# An antibody against a bacterial divalent cation tolerance protein

An arginine, with its long arm and charged tip, stands on a helix of this bacterial divalent cation tolerance protein, close to an aspartate and a proline. The binder facing it is an antibody Fv.

Target sequence: MRTAGLETAAEYCVVIVTTATEAEALSLADHLVAEHLAACVQILPIQSIYRWQGAVHRDPEWQLLIKTPIALFEPVRDRLLALHSYEVPEIIALPIIAGSPAYLNWIKEQTHKPSRG

Starting heavy (VH) and light (VL) chains: VH: EVQLQESGPSLVKPSQTLSLTCSVTGDSVTSDWWSWIRKFPGNKLEYMGYITSSGGTYYHPSLKSRISITRDTSKNQYYLQLNSVTTEDTATYYCASFPLDVWGAGTTVTVSS VL: DIVLTQSPATLSVTPGDSVSLSCRASQSVGSFLHWYQQKSHESPRLLIKYISLLESGIPSRFSGSGSGTDFTLSINSVETEDFGMYFCQQSLKLPATFGGGTKLEIK

Co-folded model of the target and the binder:
Amino acid sequence: MRTAGLETAAEYCVVIVTTATEAEALSLADHLVAEHLAACVQILPIQSIYRWQGAVHRDPEWQLLIKTPIALFEPVRDRLLALHSYEVPEIIALPIIAGSPAYLNWIKEQTHKPSRG
Amino acid sequence: EVQLQESGPSLVKPSQTLSLTCSVTGDSVTSDWWSWIRKFPGNKLEYMGYITSSGGTYYHPSLKSRISITRDTSKNQYYLQLNSVTTEDTATYYCASFPLDVWGAGTTVTVSS
Amino acid sequence: DIVLTQSPATLSVTPGDSVSLSCRASQSVGSFLHWYQQKSHESPRLLIKYISLLESGIPSRFSGSGSGTDFTLSINSVETEDFGMYFCQQSLKLPATFGGGTKLEIK
């Protein structure tokens, strides 16, 4: 599947964003999953070293790995911007160039709520 | 297939408490987030609030002092309680999923003496 | 609160006409603009989410466009079952808010 996945345009992505606290990360993740904007959000503690306003900062942070269709990147980005506490949050998308077919289909299913009665 | 059905009184007197029930079938009330919306005479829609899968709530700021949204997981129902109603609370009340892709049939509540 | 202003309030058309319904937000709502249809004696039905994504089961004659503060619902070749009320809704900022609606009626 790796070679076949590399021959097609990516349909899915991992959106990456960081937060200052676990509580914020959990809140963002809960909203994204409840709204069906993400199939899965993985949350990892990280250390960040970065330059901001003329100084180097060293902060513990929390990274979110958000699995979603590329078609939903813009609403995911806009939800994150609306809820994020940072003035300039880092929100980037990494295309998923290959994945197991069952898993990729699951991402699609979890971001397309089934028909209602 | 998720289905929602409102039930409750059609007439409530001013200053009383409006209590409505939403019965959920096809999904667990603890698996998703659930909303209440109302439509006033004149076609104005107002988002009233939601309850999360973990039981947390959000309420419209204009209603926050008098609204309560709760649930009963054993009955697979969630509830709207609106205290101290006035004639301005006369509306059709809807329960709905979060986001608002599945709606109940709606129940009309008149507040009148 | 974000105010959504829909125009026109009423739109009278003949089946087969193509129409556009306008929704304007008092501030940017990003991509969080959704469209609902409500026919007489029915509950609202979601048509389009996130500006332009058609909900499952909705005919392809419906489409949405716009960005930021200005949004349009288009119906290509109106059918008799399309008459009713149309509402836009934003879900970016709490409280979520709805437009005042456009009534689509037969001429």

Numbering runs sequentially along each chain. At the start, the light chain covers the target's Pro75, Asp78 and Arg79, while the heavy chain meets the stretch from Asp30 to Glu35 and the C-terminal tail. All structures and binding effects here are computed, not measured, and may be mistaken. Each mutant is compared with the template, the best design so far.

## 1. Light 30 and 56

What happens on changing light glycine 30 to threonine and light serine 56 to threonine?

Prediction: The pair is computed to be neutral, so the template stays. Thr30 packs against target Asp78, which glycine only grazed, but light Leu92 loses that same contact. Thr56 brushes target His112 instead of Ser115.

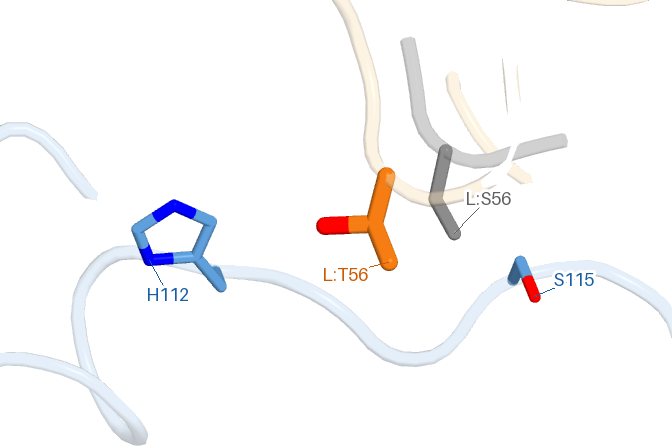
Light serine 56 to threonine near target His112 and Ser115, with the old side chain gray, the new one orange and target residues blue. Only one of the repeated predictions is pictured each time, with dashes for its possible hydrogen bonds; the description keeps to bonds found in a majority of the models.

## 2. Light 32 and 92

How does light phenylalanine 32 to tyrosine fare with light leucine 92 to phenylalanine?

Prediction: This mutant is computed to be unfavorable. Tyr32 keeps the old packing and adds hydrogen bonds to the backbone of target Pro75 and Arg79, while Phe92 holds Arg79 and Ala82 but loses Asp78. Two bulky rings may crowd this helix, though neither mutation is tested alone.

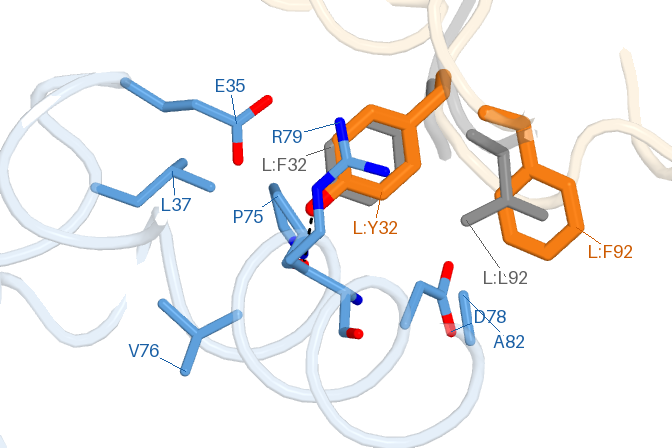
Light phenylalanine 32 to tyrosine and leucine 92 to phenylalanine beside target Pro75, Asp78, Arg79 and Ala82.

## 3. Light 32 and 50

What about light phenylalanine 32 to valine with light tyrosine 50 to arginine?

Prediction: The change is computed to be strongly unfavorable. Both original rings lay against target Leu37 and Pro75, and the mutant cannot be placed reliably on the target. A short valine and a charged arginine plausibly leave that nonpolar patch poorly covered.

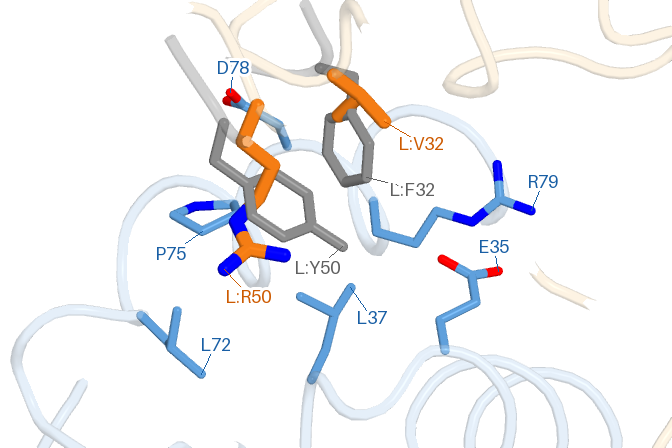
Light tyrosine 50 to arginine and phenylalanine 32 to valine, with target Leu37, Pro75 and Arg79.

## 4. Light 30 and 50

What follows from light glycine 30 to isoleucine and light tyrosine 50 to serine?

Prediction: Together they are computed to be unfavorable, and are dropped. Ile30 reaches target Asp78, but light Leu92 and the backbone of light Ser31 lose their contacts with it. Ser50 makes no lasting contact, and losing the ring from target Leu37 and Pro75 is a likely cost.

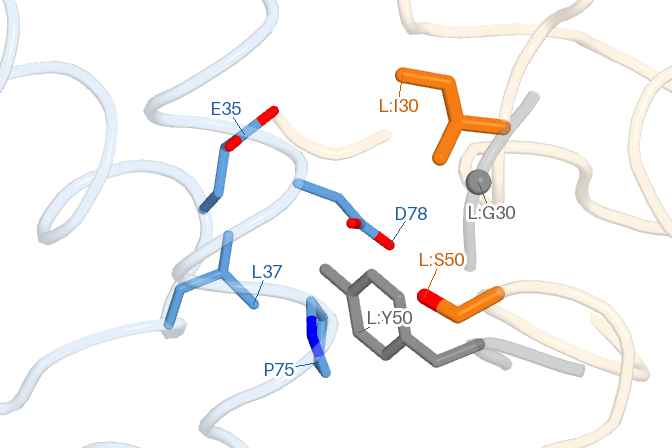
Light tyrosine 50 to serine and glycine 30 to isoleucine, with target Leu37, Pro75 and Asp78.

## 5. Heavy 101 and light 92

What do heavy aspartate 101 to tyrosine and light leucine 92 to serine do?

Prediction: Their net effect is computed to be neutral. Tyr101 trades a salt bridge with target Lys113 for packing against it. Ser92 gives up leucine's packing but keeps the hydrogen bond to target Arg79, which uses the binder's backbone and so needs no particular side chain.

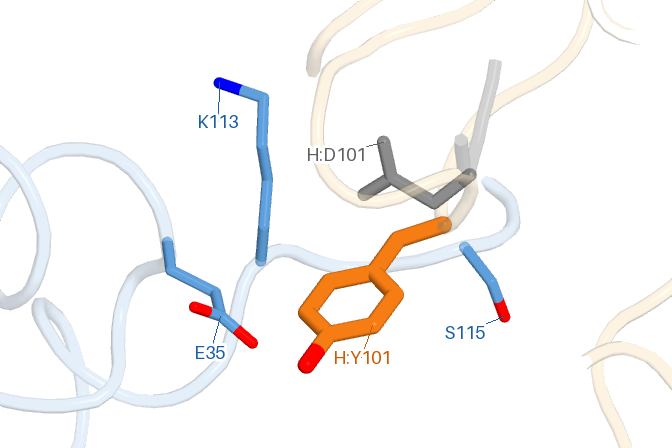
Heavy aspartate 101 to tyrosine near target Lys113 and Ser115.

## 6. Heavy 97 and light 55

What comes of heavy serine 97 to aspartate with light glutamate 55 to glutamine?

Prediction: The computed result is essentially unchanged. Asp97 forms a salt bridge with target Lys113, which serine hardly reached, and position 55 makes no stable contact either way. A charge pair exposed to water may gain little over staying hydrated.

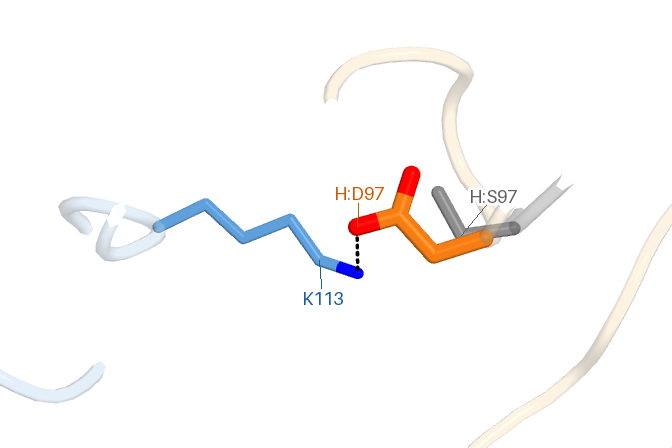
Heavy serine 97 to aspartate beside target Lys113.

## 7. Heavy 102 and light 56

How do heavy valine 102 to tyrosine and light serine 56 to glutamine perform?

Prediction: They are computed to be neutral. Valine touched only target Arg116, whereas Tyr102 also packs against Lys113 and Ser115 and hydrogen-bonds to the Pro114 backbone. Gln56 still just skims target Ser115. The tail may be too mobile to reward extra contacts.

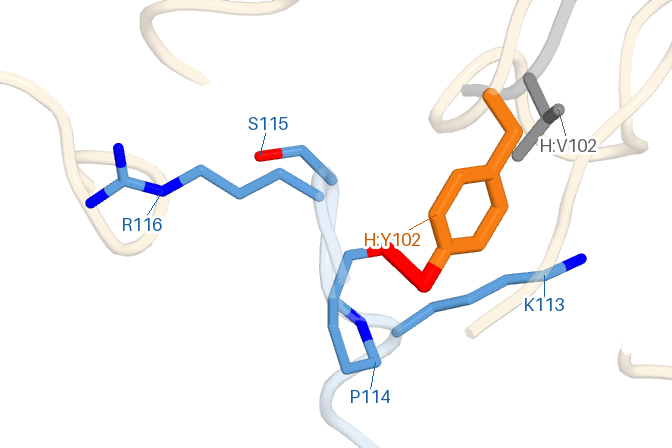
Heavy valine 102 to tyrosine along target Lys113, Pro114, Ser115 and Arg116.

## 8. Heavy 32 and 97

What if heavy aspartate 32 to serine accompanies heavy serine 97 to glutamate?

Prediction: Little difference is computed. Ser32 loses faint contacts with target His36 and Lys113, and Glu97 forms a salt bridge with Lys113. Neither acid at position 97 has brought a gain in the pairings tried.

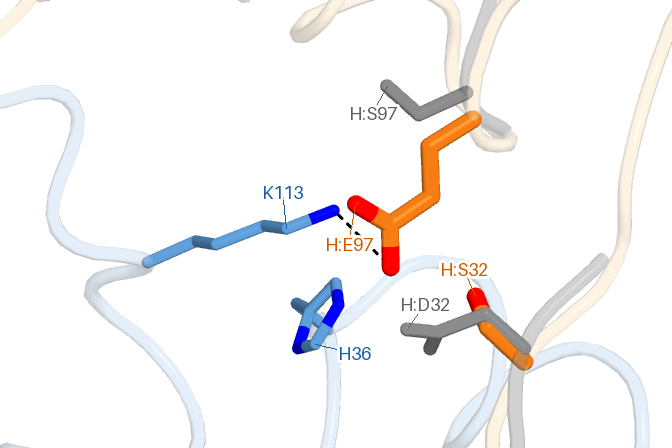
Heavy serine 97 to glutamate and aspartate 32 to serine near target His36 and Lys113.

## 9. Light 31

What does light serine 31 to phenylalanine do alone?

Prediction: It is computed to be neutral. The ring adds packing on target Glu74 and keeps Pro75, but only the backbone hydrogen bond to Asp78 survives. The new surface may simply offset the lost hydroxyl bond.

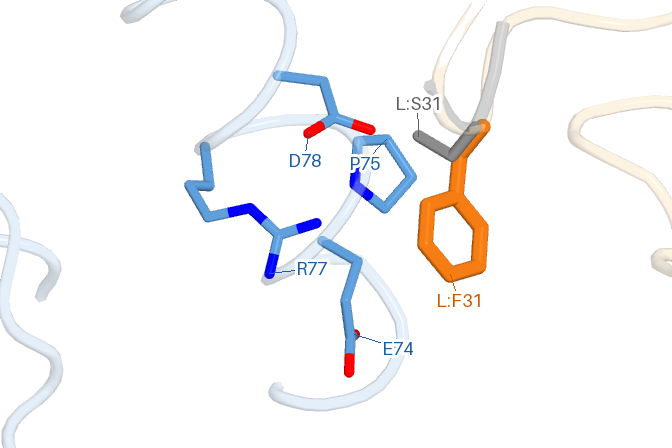
Light serine 31 to phenylalanine beside target Glu74, Pro75 and Asp78.

## 10. Light 56

And light serine 56 to aspartate?

Prediction: This too is computed to be neutral. A glancing contact with target Ser115 gives way to a hydrogen bond with His112. Threonine, glutamine and aspartate have all been tolerated here, suggesting a permissive edge of the interface.

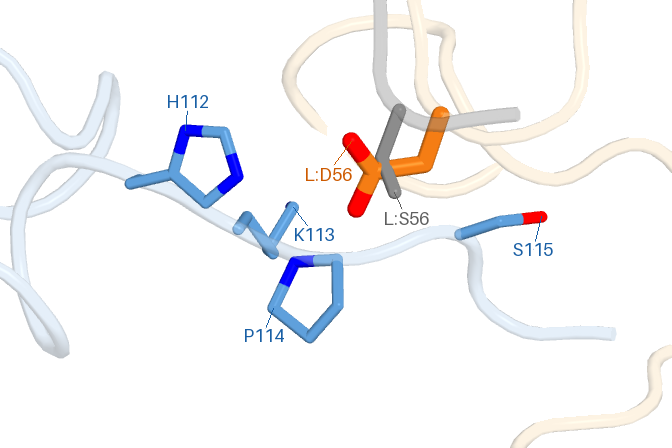
Light serine 56 to aspartate near target His112 and Ser115.

## 11. Heavy 98 and light 32

How does heavy phenylalanine 98 to tryptophan combine with light phenylalanine 32 to tyrosine?

Prediction: The mutant is computed to be level with the template. Trp98 only grazes target Ala34 and Glu35, where phenylalanine packed. Tyr32 hydrogen-bonds to the backbone of target Pro75 and leaves Leu37. Its tolerance here hints that mutant 2 suffered from light Phe92 or from that particular pairing.

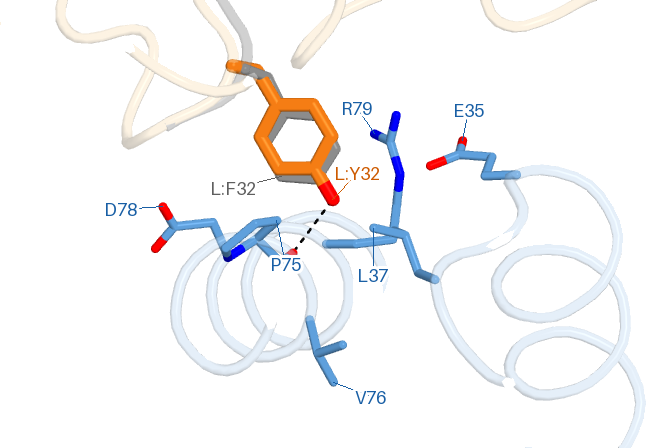
Light phenylalanine 32 to tyrosine, with target Leu37, Pro75, Asp78 and Arg79.

## 12. Heavy 98

What is the effect of heavy phenylalanine 98 to tyrosine?

Prediction: No real change is computed. The ring stays on target Glu35 and loses Ala34, so the exact aromatic seems to matter little.

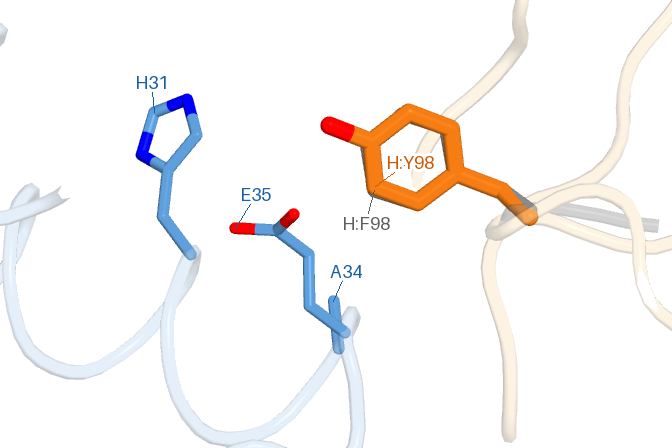
Heavy phenylalanine 98 to tyrosine beside target His31, Ala34 and Glu35.

## 13. Heavy 33 and light 94

What about heavy tryptophan 33 to tyrosine with light leucine 94 to alanine?

Prediction: The pair is computed to be neutral, and the starting design remains the template. The smaller ring keeps target Ala34 but loses Asp30 and His31, while position 94 has no consistent contact before or after. The contacts do not explain why this costs so little.

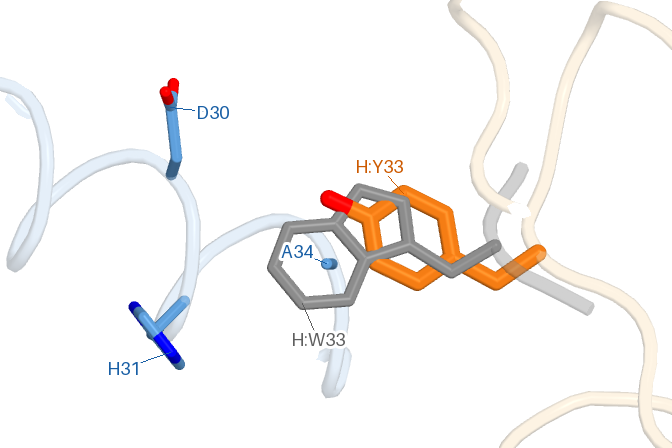
Heavy tryptophan 33 to tyrosine facing target Asp30, His31 and Ala34.

## 14. Light 31 and 50

What results from light serine 31 to threonine and light tyrosine 50 to histidine?

Prediction: This mutant is computed to be favorable and becomes the template. Thr31 keeps serine's packing on target Pro75 and both hydrogen bonds to Asp78. His50 stays on Pro75, with less hold on target Leu37. Threonine's branch may steady the loop, but no added contact explains the gain and neither mutation can claim it alone.

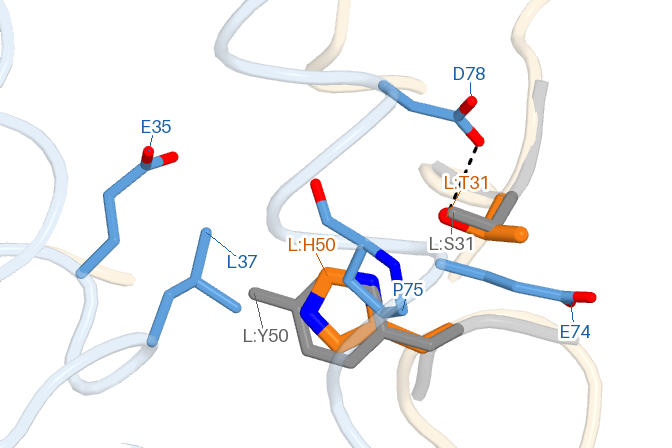
Light serine 31 to threonine and tyrosine 50 to histidine, with target Leu37, Pro75 and Asp78.

## 15. Light 32

How does light phenylalanine 32 to leucine fare?

Prediction: The mutation is computed to be favorable and is carried forward. Leu32 gives up target Leu37 but still packs against Pro75, Asp78 and Arg79. As the only change, it earns the credit. Leucine may fit the helix more comfortably than a rigid ring, while reaching farther than valine could.

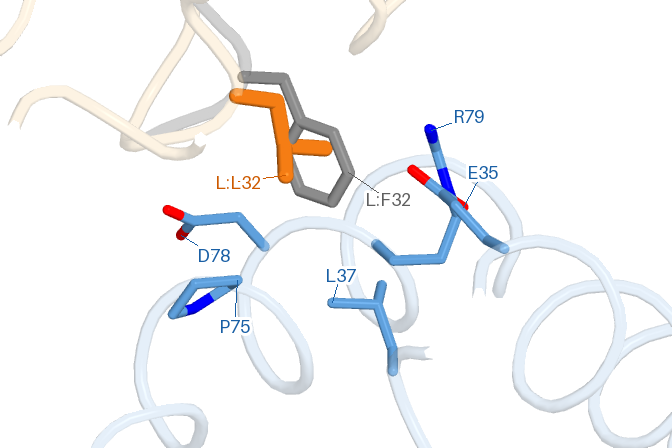
Light phenylalanine 32 to leucine against target Pro75, Asp78 and Arg79.

## 16. Heavy 33 and light 32

What happens with heavy tryptophan 33 to tyrosine and light leucine 32 to phenylalanine?

Prediction: A strongly unfavorable effect is computed, so both are discarded. Phe32 regains target Leu37, and Tyr33 again loses target Asp30 and His31. Undoing the previous gain probably accounts for part of the drop. Tyr33 may add to it, although it was tolerated in mutant 13.

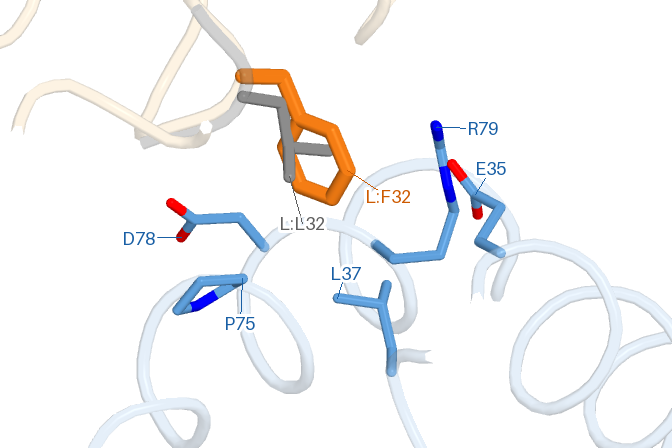
Light leucine 32 to phenylalanine, with target Leu37, Pro75, Asp78 and Arg79.

## 17. Light 50 and 52

What comes of light histidine 50 to tyrosine with light serine 52 to lysine?

Prediction: The pair is computed to be favorable, and both are kept. In this template His50 touches target Leu37 and Pro75; Tyr50 adds packing on Leu72 and a hydrogen bond to Glu35. Light Ser91 also gains a hydrogen bond to target Arg79. Position 52 makes no stable contact either way, though an electrostatic contribution from lysine is possible. Tyrosine may sit better beside light Leu32 than beside the original phenylalanine.

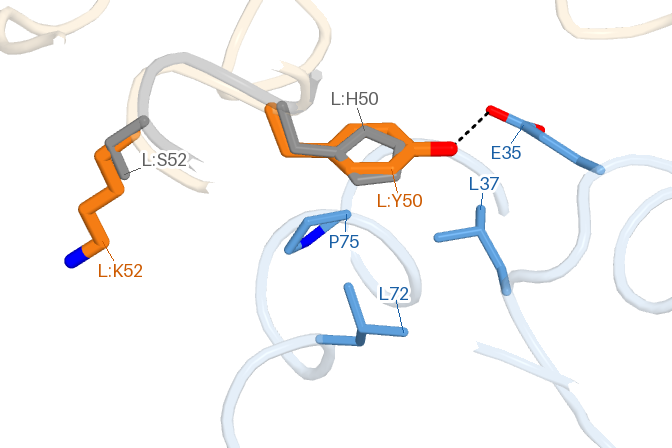
Light histidine 50 to tyrosine and serine 52 to lysine, with target Glu35, Leu37, Leu72 and Pro75.

## The resulting design

Mutant 17 is the best overall, predicted to bind far better than the start and with a confidently modelled interface. It differs only by light serine 31 to threonine, phenylalanine 32 to leucine and serine 52 to lysine.

Final sequences: VH: EVQLQESGPSLVKPSQTLSLTCSVTGDSVTSDWWSWIRKFPGNKLEYMGYITSSGGTYYHPSLKSRISITRDTSKNQYYLQLNSVTTEDTATYYCASFPLDVWGAGTTVTVSS VL: DIVLTQSPATLSVTPGDSVSLSCRASQSVGTLLHWYQQKSHESPRLLIKYIKLLESGIPSRFSGSGSGTDFTLSINSVETEDFGMYFCQQSLKLPATFGGGTKLEIK

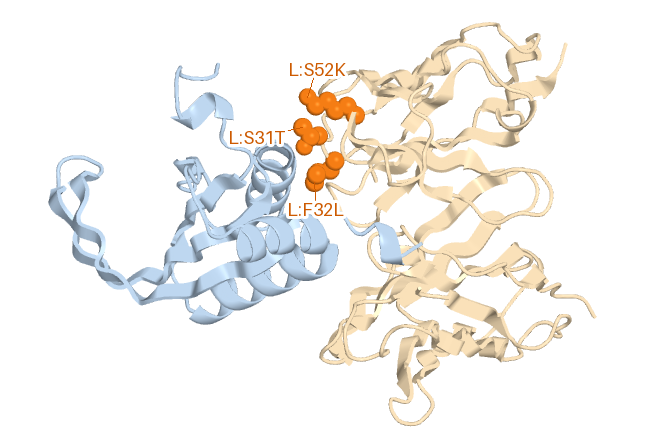
The whole final complex, with the target pale blue, the binder pale orange and side chains that differ from the start as orange spheres.

## What does this target want from a binder?

The predictions favor a close light-chain fit around target Pro75, Asp78 and Arg79. That means leucine at light 32, a threonine hydrogen-bonding to Asp78 at light 31, and light Ser91 bonding to Arg79. At light 50 they favor a ring, with tyrosine spanning target Leu37, Leu72 and Pro75 and reaching Glu35.

On the heavy chain, aromatics at 33 and 98 cover the target's Asp30 to Glu35 stretch, with tryptophan the safer choice at 33. Heavy Asp27, Asp32 and Asp101 pair with target Arg116 in the final model, but mutants adding contacts to that tail bring no predicted gain.

The predictions argue against returning light 32 to phenylalanine. Judging from paired mutations only, they also discourage serine or arginine at light 50, valine at light 32 and phenylalanine at light 92. Fit on the helix appears to matter more than the number of contacts.